A nanobody against an aminomethyltransferase C-terminal domain

A glutamate on a loop of the target offered its carboxylate to the binder's serine hydroxyls, next to a patch of leucine, isoleucine and valine side chains. The target was an aminomethyltransferase C-terminal domain-containing protein from Actinomycetota, possibly a single domain of it, and the binder was a nanobody, numbered here sequentially along its chain. Nothing described was measured: every structure and every effect on binding was predicted.

Target sequence: MVACQPDNGSVVPEEAAQILRSGTTEIVGRVTSSRMSPTLNRSICLAQVTKEFAAPGTSLEVLLVSGERITATVQEHHAHFDPEGVRLRG

Starting nanobody: QVQLQESGGGLVQPGGSLRLSCAASGLIDNYLFMSWYRQAPGKERELVATTSFESGSTQYADSVKGRFTISRDNAKNTVSLQMNSLKPEDTAVYYCNLMLVEGGRLAEYWGQGTQVTVSS

Here is the predicted structure of the unmutated complex.
Amino acid sequence: MVACQPDNGSVVPEEAAQILRSGTTEIVGRVTSSRMSPTLNRSICLAQVTKEFAAPGTSLEVLLVSGERITATVQEHHAHFDPEGVRLRG
Amino acid sequence: QVQLQESGGGLVQPGGSLRLSCAASGLIDNYLFMSWYRQAPGKERELVATTSFESGSTQYADSVKGRFTISRDNAKNTVSLQMNSLKPEDTAVYYCNLMLVEGGRLAEYWGQGTQVTVSS
Repeated sequence: MVACQPDNGSVVPEEAAQILRSGTTEIVGRVTSSRMSPTLNRSICLAQVTKEFAAPGTSLEVLLVSGERITATVQEHHAHFDPEGVRLRG
Repeated sequence: QVQLQESGGGLVQPGGSLRLSCAASGLIDNYLFMSWYRQAPGKERELVATTSFESGSTQYADSVKGRFTISRDNAKNTVSLQMNSLKPEDTAVYYCNLMLVEGGRLAEYWGQGTQVTVSS
């Protein structure tokens, strides 16, 4: 499980939103939690992605209900947490 | 292979109502969204309404909010669009769209379209 940020920080994807390899229809994960962060003043997500796409800085596409795809970037901060990620599963 | 069957289009007076239906056959599971799009002559195709199979959430184009309602019947894999207070600018071909996961990939299927005409 990784933390990622939509490049448009005003967009909050739905939970369970599909995550695509950028520029393709290949599904590489899904959003597991999504909210507006009052601390960061922007949207943040937790996502389950395949290991090939988990590196910080990786660009992903998140599928919105409208059919639009938005870019999101994998964040490094999750690397400091317990690998099981229990605290972040809320 | 998934097939979509649309019905319910026709000619209606301004202020009238129509109910469109879209039935999906073939794959029963792993649907993500069923949506209605429309395309008027000389215009780009636009999203009208969508419903999520996983969350049950819905979205509407601003131009139809309060007038159109998308609903689904999971037992029949059918999605309907109730269109009330119809206006001439709602005249278009309405298309059903299904988005699903197939073999680890996002797949999209379209119906043939049904004409809706709002005219005096």

At the outset, the binder's CDR1 lay against target Gln18 and the stretch from Leu63 to Val65, while CDR2 reached Glu14 and Val65. CDR3 covered target Leu20, Ile27 and Leu63 and formed backbone hydrogen bonds with Thr25 and Ile27. Each trial was compared with the template, the best design up to that point.

The first trial combined S52A and E54Y in CDR2, where Ser52 had grazed target Glu14 and Glu54 had grazed Ala16. The pair probably impaired binding, according to the model, and was dropped. No reliable pose emerged, and either the lost hydroxyl or the added ring could have been responsible.

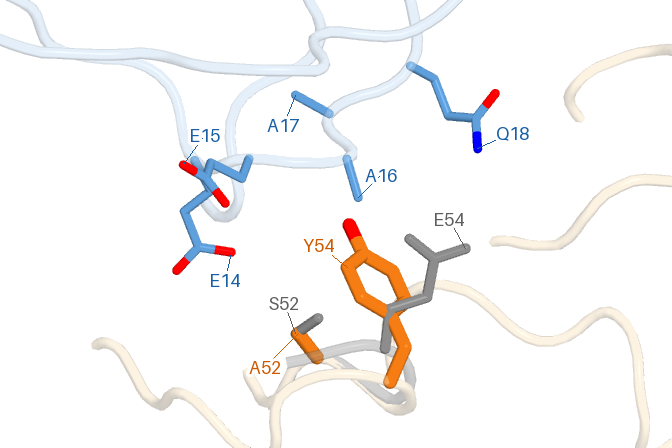
S52A and E54Y laid onto the template's pose near target Glu14, Ala16 and Gln18, with old side chains gray, new ones orange and target residues blue. Only one of the repeated predictions is pictured each time, with dashes for its possible hydrogen bonds; the text follows the consensus of the predictions, so the two can differ.

M99L altered a CDR3 methionine that rested on target Leu63. Relative to the template, it made the nanobody a far poorer predicted binder, with no dependable pose. Both residues are hydrophobic, so shape was the likely issue: branched leucine may not fit where a slender, flexible methionine does.

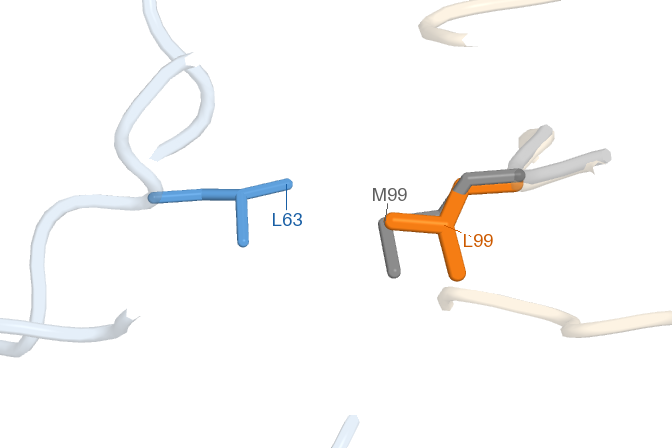
M99L beside target Leu63.

F33L and L106R came next. In CDR1, Phe33 had covered target Leu63, Leu64 and Val65; in CDR3, Leu106 had touched Leu20 and Leu63 and bonded through its backbone to Thr25. Following these substitutions, the nanobody was expected to bind much less tightly, and it could not be placed with confidence. A charge among the target's leucines was a plausible cause, though the trial did not separate the two changes.

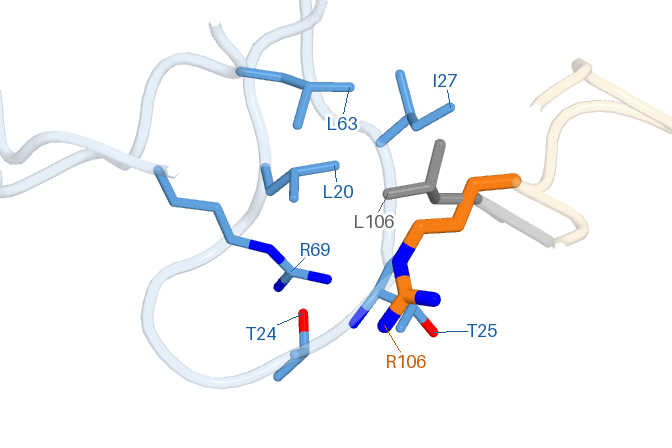
L106R laid onto the template's pose near target Leu20, Thr25 and Leu63.

F33W enlarged the ring lying over target Leu63 to Val65. In the model, this probably impaired binding severely, and the starting design remained the template. The pose was uncertain, but the indole may simply have been too large for the space.

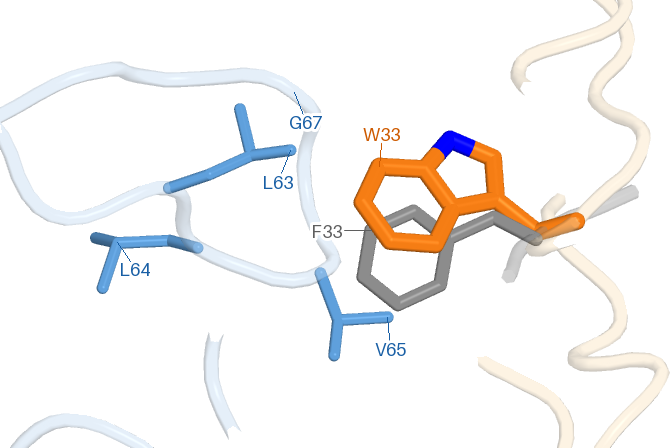
F33W beside target Leu63, Leu64 and Val65.

S57T changed a CDR2 serine hydrogen-bonded to target Glu14, and L106V shortened the leucine on Leu20 and Leu63. Together they made a better predicted binder, which became the template. Thr57 kept the bond to Glu14, and Val106 kept the backbone bond to Thr25 while contacting Ile27 and Leu63, although binder Gln59 left Val65. Valine favors an extended backbone and may have suited this pairing of chains, but the credit belonged to both substitutions jointly.

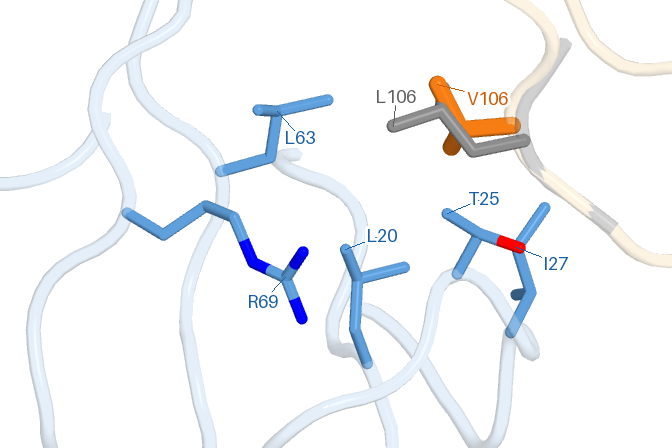
L106V among target Leu20, Thr25, Ile27 and Leu63.

S52N and S55T replaced two CDR2 serines, the first brushing target Glu14 and Val65, the second hydrogen-bonded to Glu14. Afterward the nanobody was predicted to bind far less tightly, and the pair was discarded. No trustworthy pose was found. Both new residues could still donate hydrogen bonds, so crowding around the carboxylate was a possible explanation.

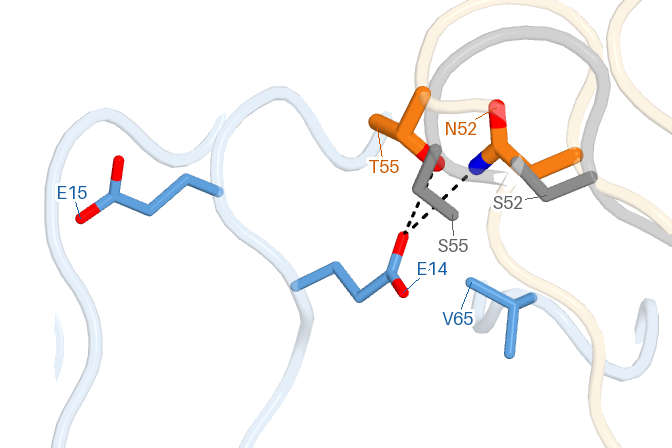
S52N and S55T near target Glu14, Glu15 and Val65.

S52L was tried with V106M. Ser52 lay at the edge of target Glu14 and Val65, and Val106 sat on Ile27 and Leu63. The computed result was probably a large loss of binding, with no settled pose. Leucine had no polar group to offer the carboxylate and methionine may have been too long, but neither was tested alone.

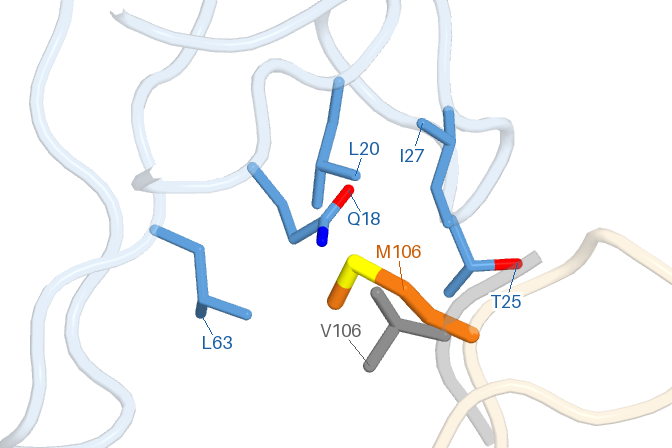
V106M laid onto the template's pose near target Leu20, Ile27 and Leu63.

S55G removed a hydroxyl that bonded to target Glu14. Relative to the template, it gave a poorer predicted binder and was set aside. Gly55 made no steady contact, and binder Gln59 returned to Val65. With Ser52 only grazing Glu14 in this template, the lost hydrogen bond may have gone uncompensated.

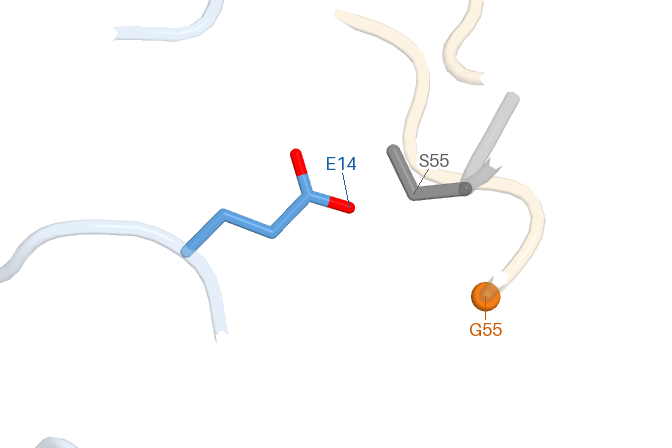
S55G beside target Glu14.

F33L was then paired with V101N, changing the ring on target Leu63 to Val65 and a CDR3 valine on Ile27. Following these substitutions, the nanobody was expected to bind more tightly, and it became the template. Leu33 gave up Leu64 but held Leu63 and Val65, and Asn101 stayed on Ile27. Elsewhere, binder Ser52 gained a hydrogen bond to Glu14, and Val106 reached Leu20. A smaller residue at 33 may have let the binder settle closer, though Asn101 could also have contributed. The result pointed to L106R as the likelier cause of the earlier loss with F33L.

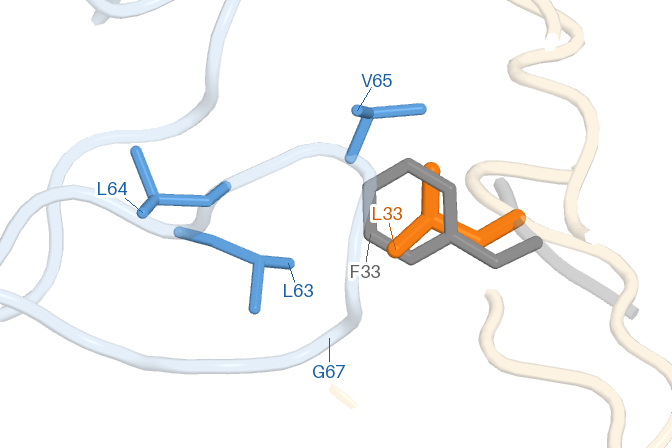
F33L beside target Leu63, Leu64 and Val65.

S55G was tried again on this template, where Ser55 still bonded to target Glu14. The model indicated that it probably improved binding, and it was carried forward. Gly55 only skimmed Glu14, Glu15 and Ala16. Since Ser52 now bonded to the carboxylate, the hydroxyl at 55 may have become dispensable, and glycine may have eased the turn of the loop. The same substitution thus had opposite predicted effects in two backgrounds.

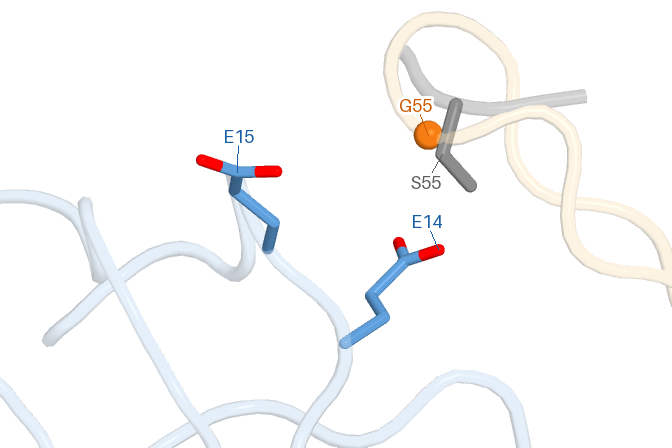
S55G near target Glu14 and Glu15.

D29G changed a CDR1 residue with no steady target contact, and E54Q neutralized a glutamate that grazed target Ala16 and Gln18. The variant was a roughly equivalent predicted binder, so the template stood. Gly29 remained out of contact and Gln54 settled on Ala16, but binder Tyr37 lost a hydrogen bond to the Ser66 backbone and Gln59 left Val65. Gains and losses may have canceled.

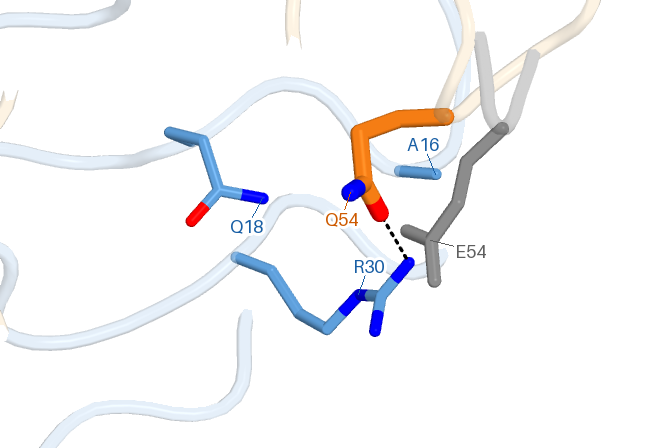
E54Q near target Ala16, Gln18 and Arg30.

R105Q and V106W altered neighbors in CDR3. Arg105 had leaned on target Thr25, while Val106 bonded to its backbone and touched Leu20 and Ile27. With both changes, the nanobody was predicted to bind much less tightly and had no convincing pose. Tryptophan may have forced the paired backbones apart, although the loss of arginine could not be excluded as a cause.

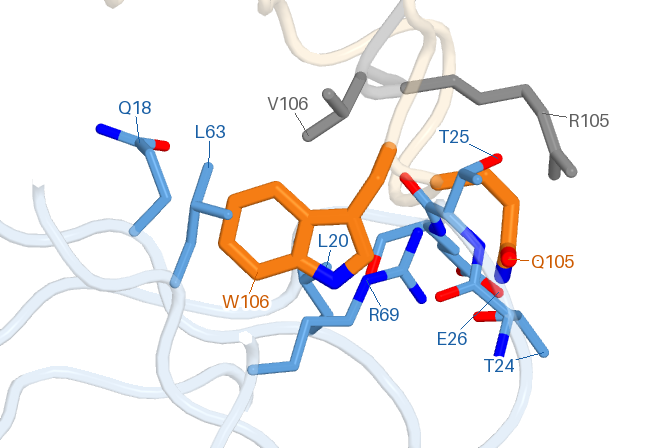
R105Q and V106W laid onto the template's pose near target Leu20, Thr25 and Glu26.

V106G, made alone, removed the side chain resting on target Leu20 and Ile27. By prediction, it probably weakened binding greatly, and valine was retained. No firm pose resulted. Glycine could in principle still bond to Thr25, so the hydrophobic contact, or the stiffness valine gave the backbone, appeared necessary.

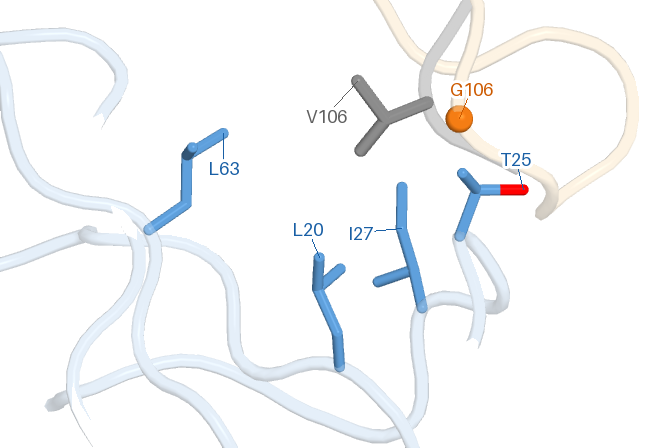
V106G laid onto the template's pose near target Leu20, Thr25, Ile27 and Leu63.

I28T changed a CDR1 residue that made no lasting contact with the target. Relative to the template, it gave an about equivalent predicted binder and was not kept. Thr28 also stayed clear, which likely explained the tolerance. Binder Glu54 gained contact with Ala16, while Tyr37 and Gln59 lost theirs with Ser66 and Val65.

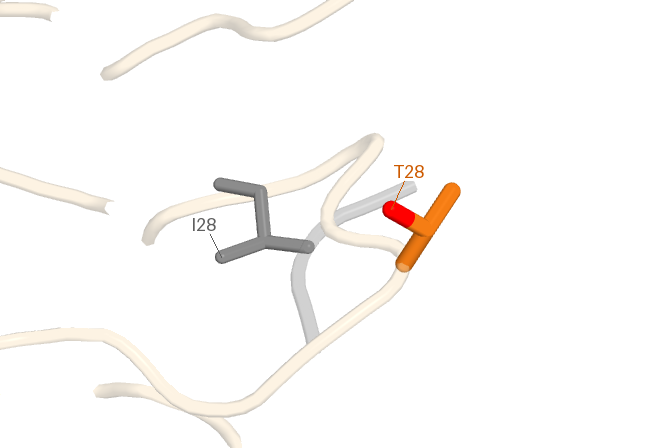
I28T, with no target residue close enough to be drawn.

F53Y added a hydroxyl to a CDR2 ring that had no steady target contact. Following it, the nanobody was expected to bind about as tightly as the template, which stayed in place. Binder Glu54 again met Ala16, but Tyr53 apparently found no partner for its hydroxyl.

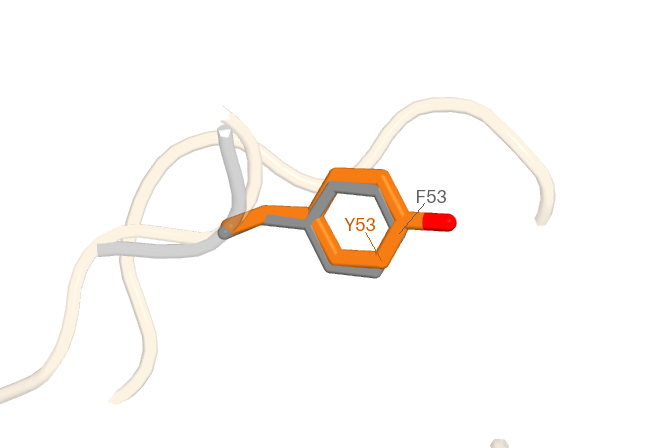
F53Y, with no target residue near enough to show.

S52N and V106R replaced the serine bonded to target Glu14 and the valine on Leu20 and Ile27. In the model, the pair probably impaired binding severely, leaving no reliable pose, and was rejected. Each had appeared in an earlier losing pair, consistent with narrow requirements at both positions, though their shares remained unknown.

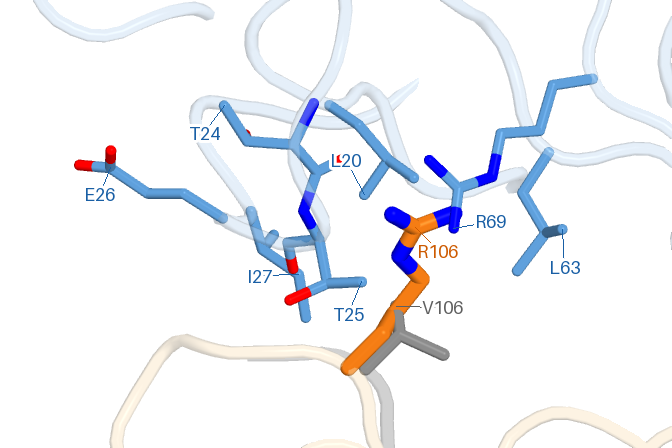
V106R laid onto the template's pose near target Leu20, Thr25, Ile27 and Leu63.

G103R placed a long, charged side chain at a CDR3 position without steady target contact. It made an essentially equivalent predicted binder and was not adopted. Binder Glu54 touched Ala16 once more, while Arg103 engaged nothing consistently and presumably faced solvent.

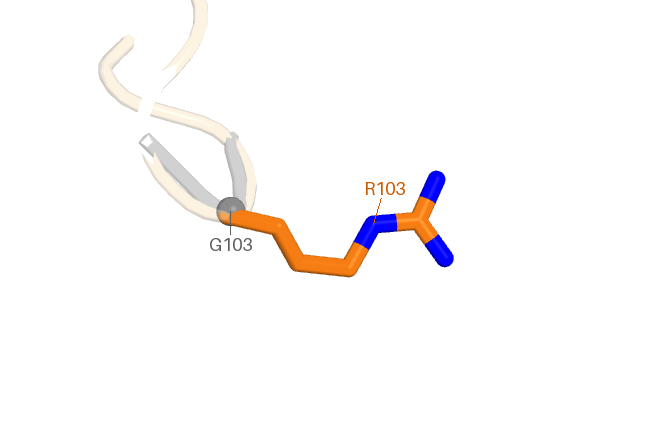
G103R, with no target residue within drawing range.

E54Q was also combined with G103R, changing the glutamate that skimmed target Ala16 and Gln18 and the uninvolved glycine. Following these substitutions, the nanobody was predicted to bind about as tightly as the template, which was kept. Gln54 hydrogen-bonded to Glu14 and the Gln18 backbone and lay along Ala16, Ala17 and Gln18, while Arg103 stayed free. Binder Met99 gained Gly67, and Gln59 lost Val65. The richer contacts did not explain the unchanged outcome.

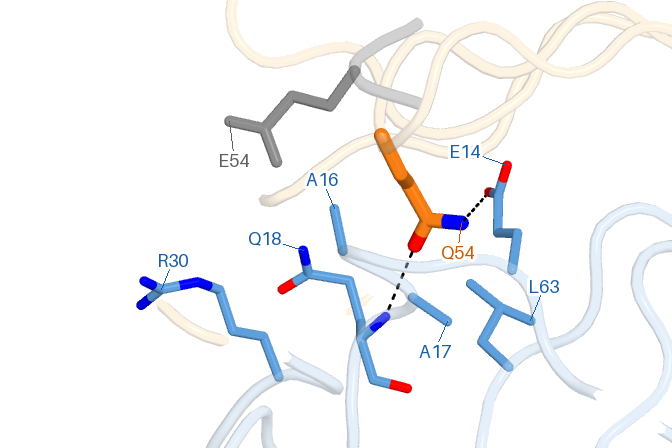
E54Q among target Glu14, Ala16, Ala17 and Gln18.

The best design overall carried F33L, S55G, S57T, V101N and L106V. It was predicted to bind far better than the starting nanobody, with a confidently modelled interface.

Final nanobody: QVQLQESGGGLVQPGGSLRLSCAASGLIDNYLLMSWYRQAPGKERELVATTSFEGGTTQYADSVKGRFTISRDNAKNTVSLQMNSLKPEDTAVYYCNLMLNEGGRVAEYWGQGTQVTVSS

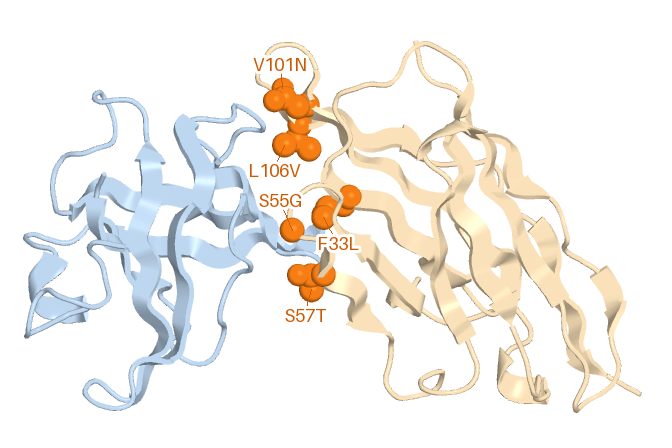
The final complex, with the target pale blue, the binder pale orange and the side chains that differ from the start as orange spheres.

The predictions favored a binder that fitted the target's hydrophobic patch with side chains of moderate size: leucine at 33 on Leu63 and Val65, methionine at 99 on Leu63, and valine at 106 on Leu20 and Ile27. Backbone hydrogen bonds from binder residues 104 and 106 to target Ile27 and Thr25 held CDR3 alongside, and Asn101 also rested on Ile27. Target Glu14 was best served by small hydroxyl residues, Ser52 and Thr57, with glycine at 55 favored only once Ser52 was engaged. Binder Tyr37, Leu47, Thr50 and Gln59 completed the contact around Val65 and Ser66.

The predictions disfavored tryptophan at 33, leucine at 99 and glycine at 106. Long, bulky or charged residues at 106 and replacements of Ser52 also fared poorly, though only ever in pairs. The substitutions tried at 28, 29, 53 and 103, away from the target, brought no predicted gain, nor did glutamine at 54.